# A minibinder for a nuclear transport factor 2 family protein

The target is a nuclear transport factor 2 family protein from Gemmatimonadaceae.

Target sequence: MDQASEAAVVRTSRAAQNLAIAVGDTAQVSSYWTDDVEIRRGLGQLVVGRNAYLRLFVPDSVAVERGTALVYERAPTSVEVSAQWPLAYEAGEWIAHLGGVSGPAVIRGRYSAQWVKRGVRWLIRGEVYVALSCAGVGCSYAAAP

Starting binder: SLDDITDEDLAAFMKLFAKIMERAGRGAESVRRFFRKLTKEQLKLLMMQFLKVVEEDLGEDEDAQRFLREYKRRR

The two are predicted to dock like this:
């Protein structure tokens, strides 16, 4: 399979995961990670493992009731598939939306991701996020995202 | 801008999207279940993101190019 076709799978998978996050489909969200995925979150927290990372996408009922739950969106600006190895590099912008995908953007930044192909599936093995700007209540988050 | 997307556009989009996801090892039932959880508005948003994928990465995929040609023809 050529590199452009593989890049399309990666981009399509990211788009599907974005929407799964927006609708709260945690099974679909986690299906794109390796079981040992590692994430450096936008304010510096290290998260290791699919289950640990998924916990951050389960709605907090207090936050939902207050309208302060964050919904993350990742917008790739590039995807590069290795010619030699079953690896891909994704880079882009990320946005935390308050109260849903249509809510105001309250934190913005950039991210990168390493994808690995296992069998026919592309899975995210690692992500690095950096928070670069905030608005409104987004400026009050000390430990989150 | 999403108002321009018709049910015919969405049906063609879902067919192509599902083909790509099946090639990526995402079974047909899983894809159908995913689509059933989306509102029409959410499907349109996914389609708009997917059009970028078609244009940037699928220039030599005949199914994707047929999709793009038909989408443009209906405009």
């Amino acid at each position: 399979m050529d590199q452009a076709s593989e890049a399309a799978v990666v981009r399509t998978s990211r788009a599907a995961q974005n929407l799964a996050i927006a609708v709260g489909d945690t099974a679909q969200v986690s299906s794109y990670w390796t079981d040992d995925v590692e994430i450096r979150r936008g304010l510096g927290q290290l998260v290791v493992g699919r289950n640990a990372y998924l916990r951050l996408f389960v709605p907090d009922s207090v936050a939902v009731e207050r309208g302060t739950a964050l919904v993350y969106e990742r917008a790739p600006t590039s995807v590069e598939v290795s010619a030699q190895w079953p690896l891909a590099y994704e880079a882009g912008e990320w946005i935390a939306h308050l109260g849903g995908v249509s809510g105001p953007a309250v934190i913005r930044g950039r991210y990168s991701a390493q994808w690995v192909k296992r069998g026919v599936r592309w899975l995210i093995r690692g992500e690095v996020y950096v928070a670069l700007s905030c608005a409104g209540v987004g400026c009050s988050y000390a430990a989150a995202p | 801008s999403l108002d321009d997307i018709t049910d015919e556009d969405l049906a063609a989009f879902m067919k192509l999207f599902a083909k790509i996801m099946e090639r990526a090892g995402r079974g047909a039932e899983s894809v159908r279940r995913f689509f059933r959880k989306l509102t029409k508005e959410q499907l349109k948003l996914l389609m708009m993101q997917f059009l970028k994928v078609v244009e940037e990465d699928l220039g030599e995929d005949e199914d994707a190019q047929r999709f793009l040609r038909e989408y443009k023809r209906r405009r």

All structures and outcomes described here are computed predictions, and none has been checked by experiment.

## The binder's first and third helices

The first design replaces L with R at position 45, in helix 3, and is predicted to bind about as well as its parent, the starting binder. The leucine has no lasting contact with the target, while the arginine hydrogen-bonds to target S102. That bond brings no apparent benefit, so leucine stays.

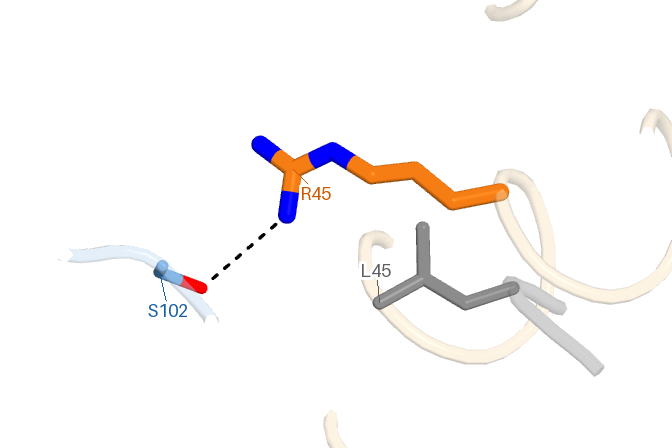
L to R at position 45 beside target S102, with the old side chain gray, the new one orange and target residues blue. Dashes in these pictures mark polar contacts in a single prediction; the text follows the consensus of the predictions, so the two can differ.

Changing I to D at position 20, in helix 1, is predicted to destabilize the complex severely. The isoleucine rests against target V9 and T12; with aspartate, the binder cannot be placed reliably. Burying a charge against this largely nonpolar patch is probably costly.

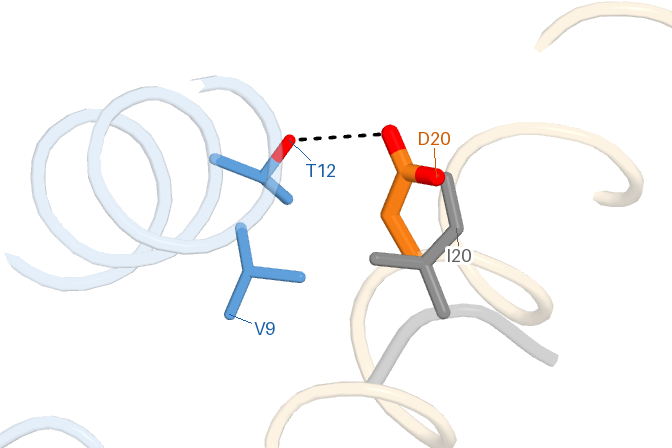
I to D at position 20, with target V9 and T12.

With V to R at position 53, in helix 3, the design scores level with the parent and is set aside. Valine sits against target A8 and R11, whereas arginine only grazes R11, P76 and T77. Binder E56 also loses its salt bridge to target R11, though binder R23 gains a hydrogen bond to the backbone of target S5, so the changes may cancel.

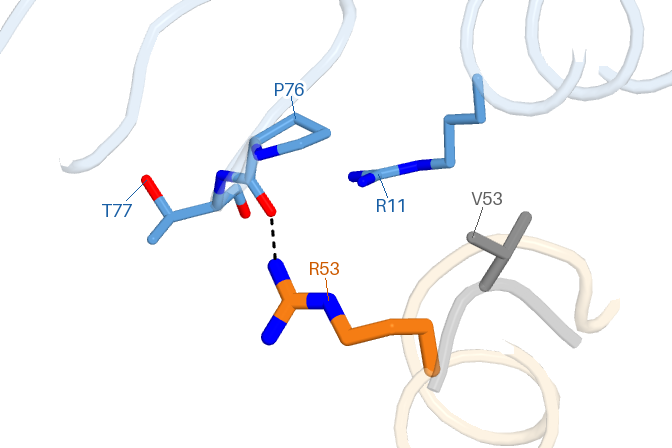
V to R at position 53, with target R11, P76 and T77 and the old binder overlaid on the new pose.

## The loops and their neighboring helices

For L to K at position 58, in the loop after helix 3, the predicted effect is negative. Leucine covers target A8, but lysine finds no stable partner, and binder V53 and D57 lose touch with A8 too. The leucine may hold this end of the binder against the target's small methyl side chain.

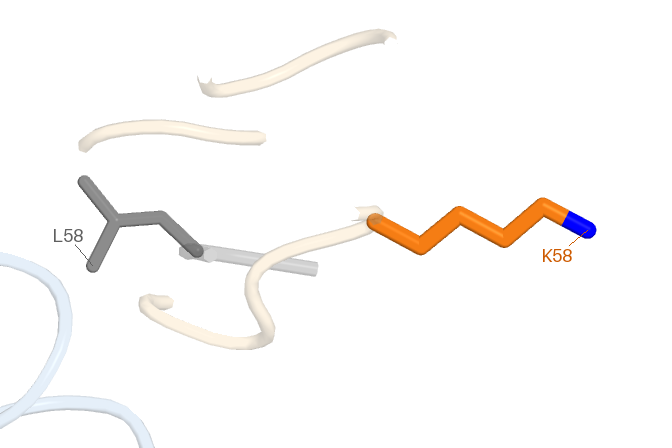
L to K at position 58, with the old binder overlaid on the new pose and no target residue near enough to draw.

Replacing R with L at position 26, in the loop after helix 1, is predicted to weaken binding. The arginine hydrogen-bonds to target S31, including its backbone, and lies against target Y32 and R121, despite sharing the latter's charge. Leucine cannot donate those bonds, which may explain why its binding pose is uncertain.

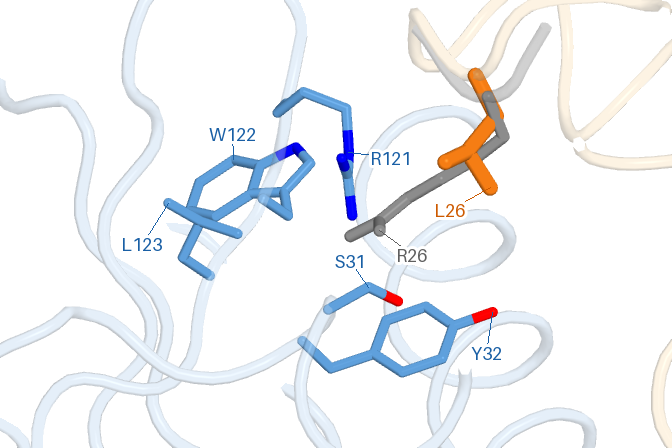
R to L at position 26, with target S31, Y32 and R121.

I to V at position 20 is predicted to stabilize the complex greatly. Valine keeps the isoleucine's contacts with target V9 and T12, and binder L38 now reaches target V23. A nonpolar side chain one carbon smaller may let the helix seat better, although the contacts hardly explain so large a gain. This design becomes the parent.

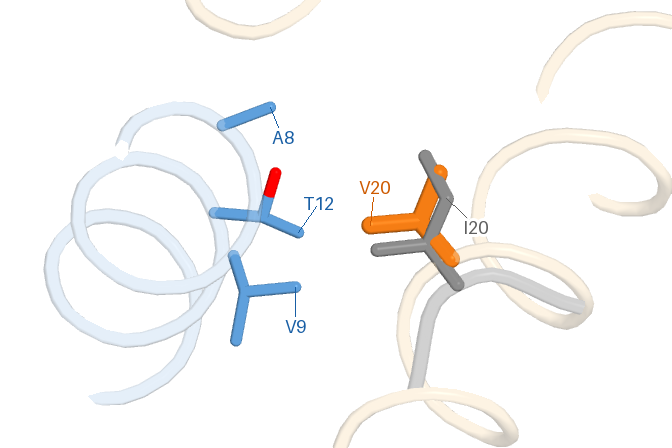
I to V at position 20, with target A8, V9 and T12.

A design with V to I at position 53 scores above that parent and succeeds it. Isoleucine retains target A8 and R11 and extends to T12, plausibly filling spare room along the target helix. The gain comes despite binder E56 losing its salt bridge to target R11 and binder V20 losing contact with target V9.

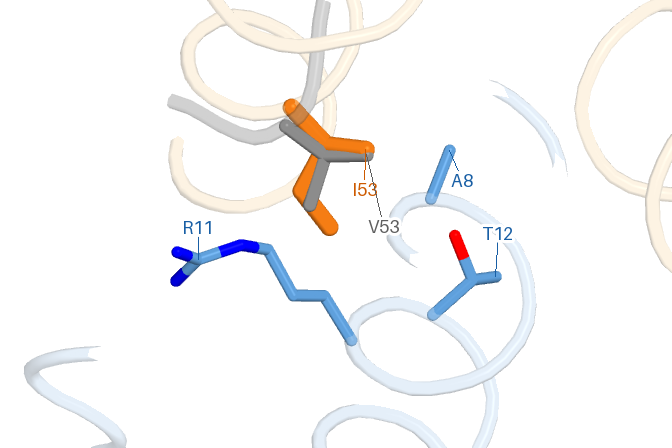
V to I at position 53, with target A8, R11 and T12.

L to H at position 58 is predicted to bind far worse. Like lysine, histidine gives up target A8 without settling elsewhere. Binder I53 also slips off target T12, and binder E60 approaches the similarly charged target D2. Polar side chains seem poor substitutes for this leucine.

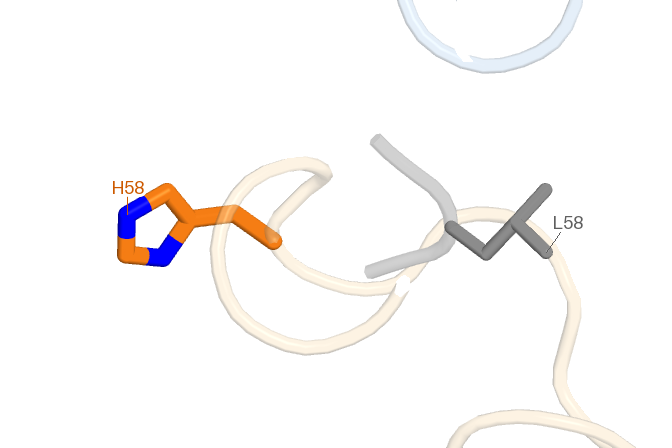
L to H at position 58, with the old binder overlaid on the new pose and no target residue within drawing range.

The predicted effect of R to F at position 26 is strongly negative. The ring still leans on target Y32 and R121 and removes the like-charge pairing, but the hydrogen bonds to target S31 vanish. Together with the leucine result, this suggests that those bonds matter more than the repulsion.

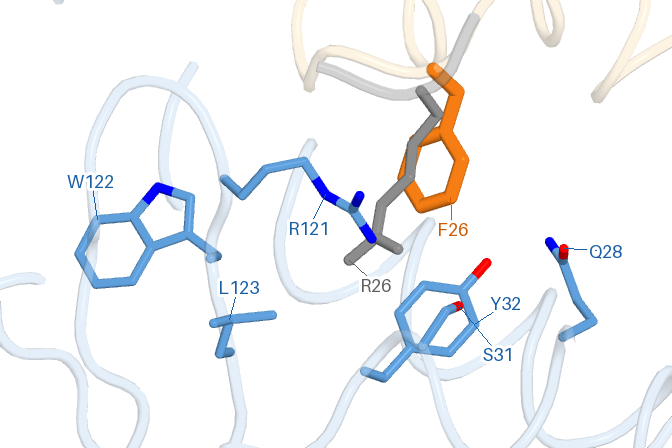
R to F at position 26, with target S31, Y32 and R121.

## Helix 2 and the target surface around L19

Combining F to M at position 34, in helix 2, with I to A at position 53 leaves predicted binding essentially unchanged. Methionine keeps the phenylalanine's contacts with target L19, A20 and Q28 but trades A16 for V23, while alanine touches only target R11. The pose shifts, bringing binder F17 onto target A15 and A16 and breaking the salt bridge between binder K37 and target D25. The two effects cannot be separated, and neither replacement is kept.

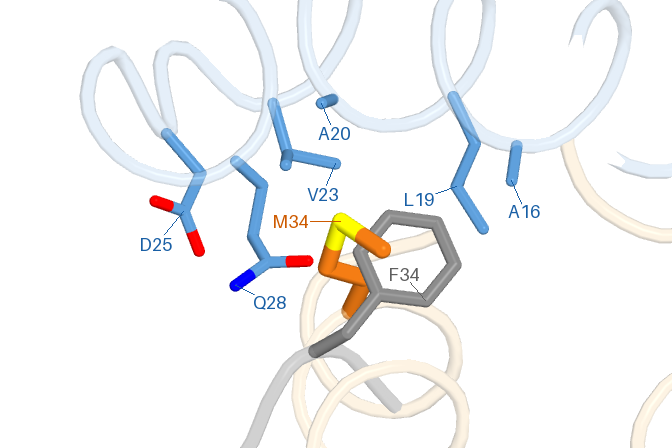
F to M at position 34, with target A16, L19, A20, V23 and Q28.

On its own, F to W at position 34 scores below the parent. Tryptophan preserves the contacts with target A16, L19, A20 and Q28 and adds a hydrogen bond to target D25, while binder K37 no longer lies snugly against that aspartate. The larger ring may crowd the site, but the contacts offer no clear explanation.

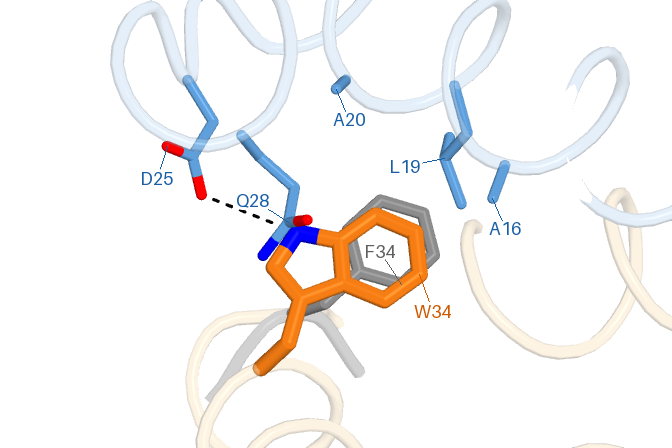
F to W at position 34, with target A16, L19, A20, D25 and Q28.

## Helix 1, helix 3 and their adjoining loops

Replacing M with Q at position 21, in helix 1, is predicted to destabilize the complex sharply. Methionine nestles against target T12 and Y32, whereas glutamine only hydrogen-bonds to T12. A polar amide apparently cannot repay the loss of nonpolar packing against the threonine and the aromatic ring.

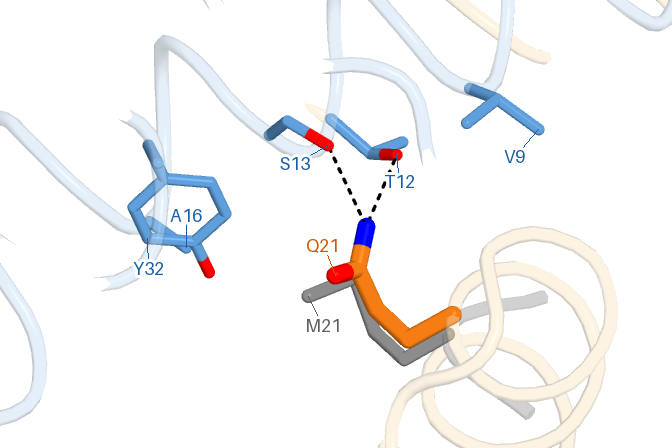
M to Q at position 21, with target T12 and Y32.

Together, A to G at position 24, at the end of helix 1, and G to A at position 59, in the loop after helix 3, are predicted to improve binding. A24 contacts target V9, while glycine merely brushes V9, V120, R121 and W122; binder V20 regains its contact with V9. Position 59 has no persistent target contact either way. Removing the methyl at 24 may let the helix settle, but neither replacement can be credited alone. Both enter the parent.

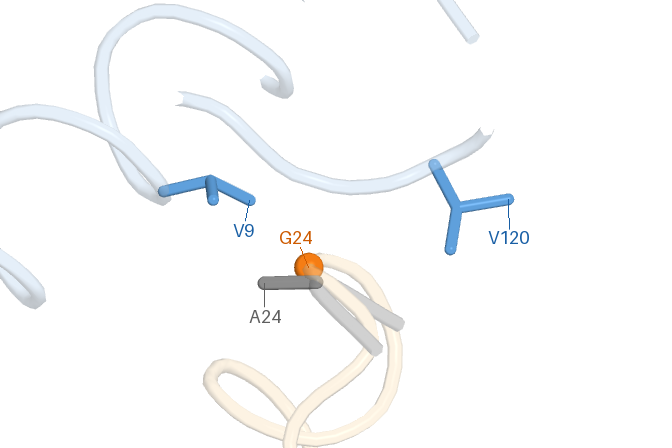
A to G at position 24, with target V9 and V120.

G to L at position 25, in the loop after helix 1, scores far below the new parent. The glycine backbone hydrogen-bonds to target R121. Leucine presses against target V120 and R121 but loses that bond, perhaps because the turn needs a backbone shape that glycine adopts most easily.

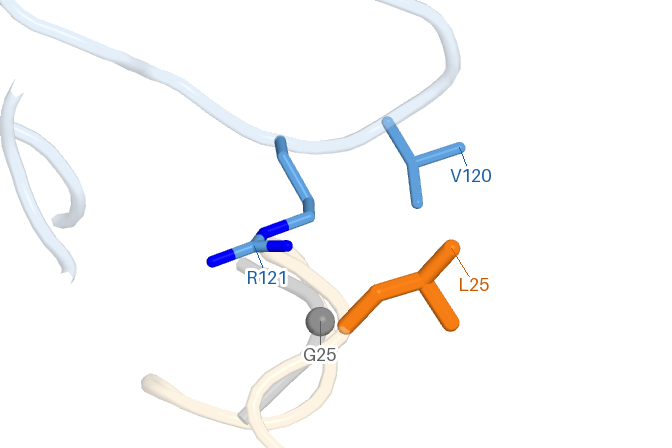
G to L at position 25, with target V120 and R121.

A design pairing F to Y at position 17, in helix 1, with L to Y at position 46, in helix 3, is predicted to bind much worse. Y17 keeps the contact with target T12. Y46 keeps target A15 and L19 and adds packing and a hydrogen bond to the backbone of A16. However, binder Q42 leaves target L19 and binder F50 leaves target T12. Extra bulk or buried hydroxyls may disturb the fit, and either tyrosine could be responsible.

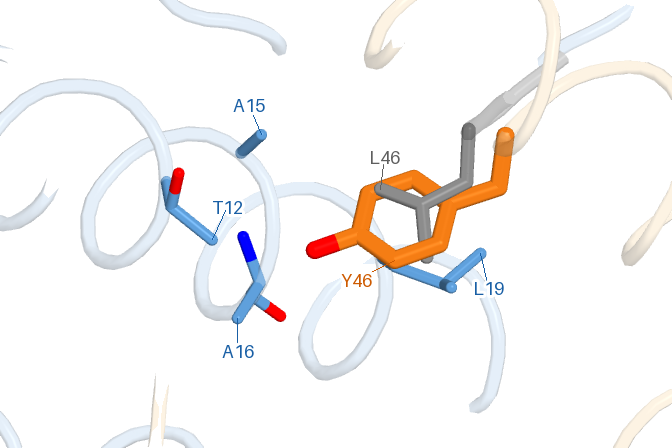
L to Y at position 46, with target A15, A16 and L19.

For R to Q at position 23, in helix 1, together with L to V at position 58, the predicted effect is negative. Arginine skims target S5, V9 and V120, whereas glutamine rests on target M1. The shorter valine scarcely reaches target A8. That echoes the other replacements at 58, though the glutamine may contribute.

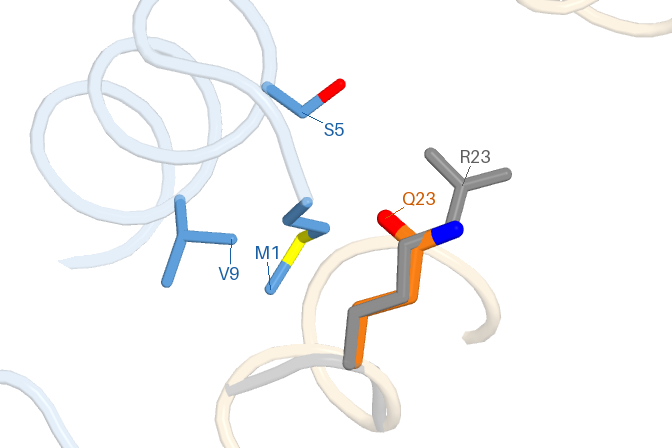
R to Q at position 23, with target M1, S5 and V9.

## What the target asks of a binder

The best design carries I to V at position 20, A to G at 24, V to I at 53 and G to A at 59. It is predicted to bind far better than the starting binder, with a confidently modelled interface.

Final binder: SLDDITDEDLAAFMKLFAKVMERGGRGAESVRRFFRKLTKEQLKLLMMQFLKIVEEDLAEDEDAQRFLREYKRRR

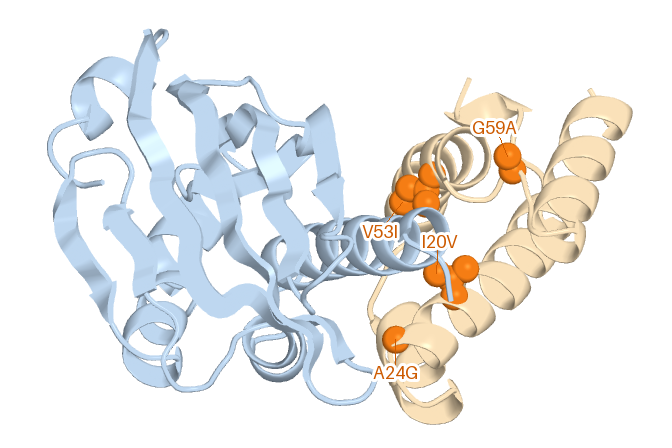
The final complex, with the target pale blue, the binder pale orange and side chains that differ from the start as orange spheres.

The predictions favor closely fitted nonpolar side chains along the target helix from A8 to V23. On the binder, that means valine at 20, methionine at 21, isoleucine at 53 and leucine at 58, with F17 and F50 against target T12, and F34, L38 and L46 around target L19. At the edges, they favor G25 for its backbone bond to target R121 and R26 for its hydrogen bonds to target S31. Salt bridges from binder K37 to target D25 and binder D57 to target R11 remain, though neither binder residue is varied. G24 and A59 are supported only as a pair.

The predictions disfavor charged or polar replacements at 20, 21 and 58, nonpolar ones at 25 and 26, tryptophan at 34, and tyrosines at 17 and 46 together. On this surface, an added hydrogen bond appears to be worth less than a well-fitting side chain.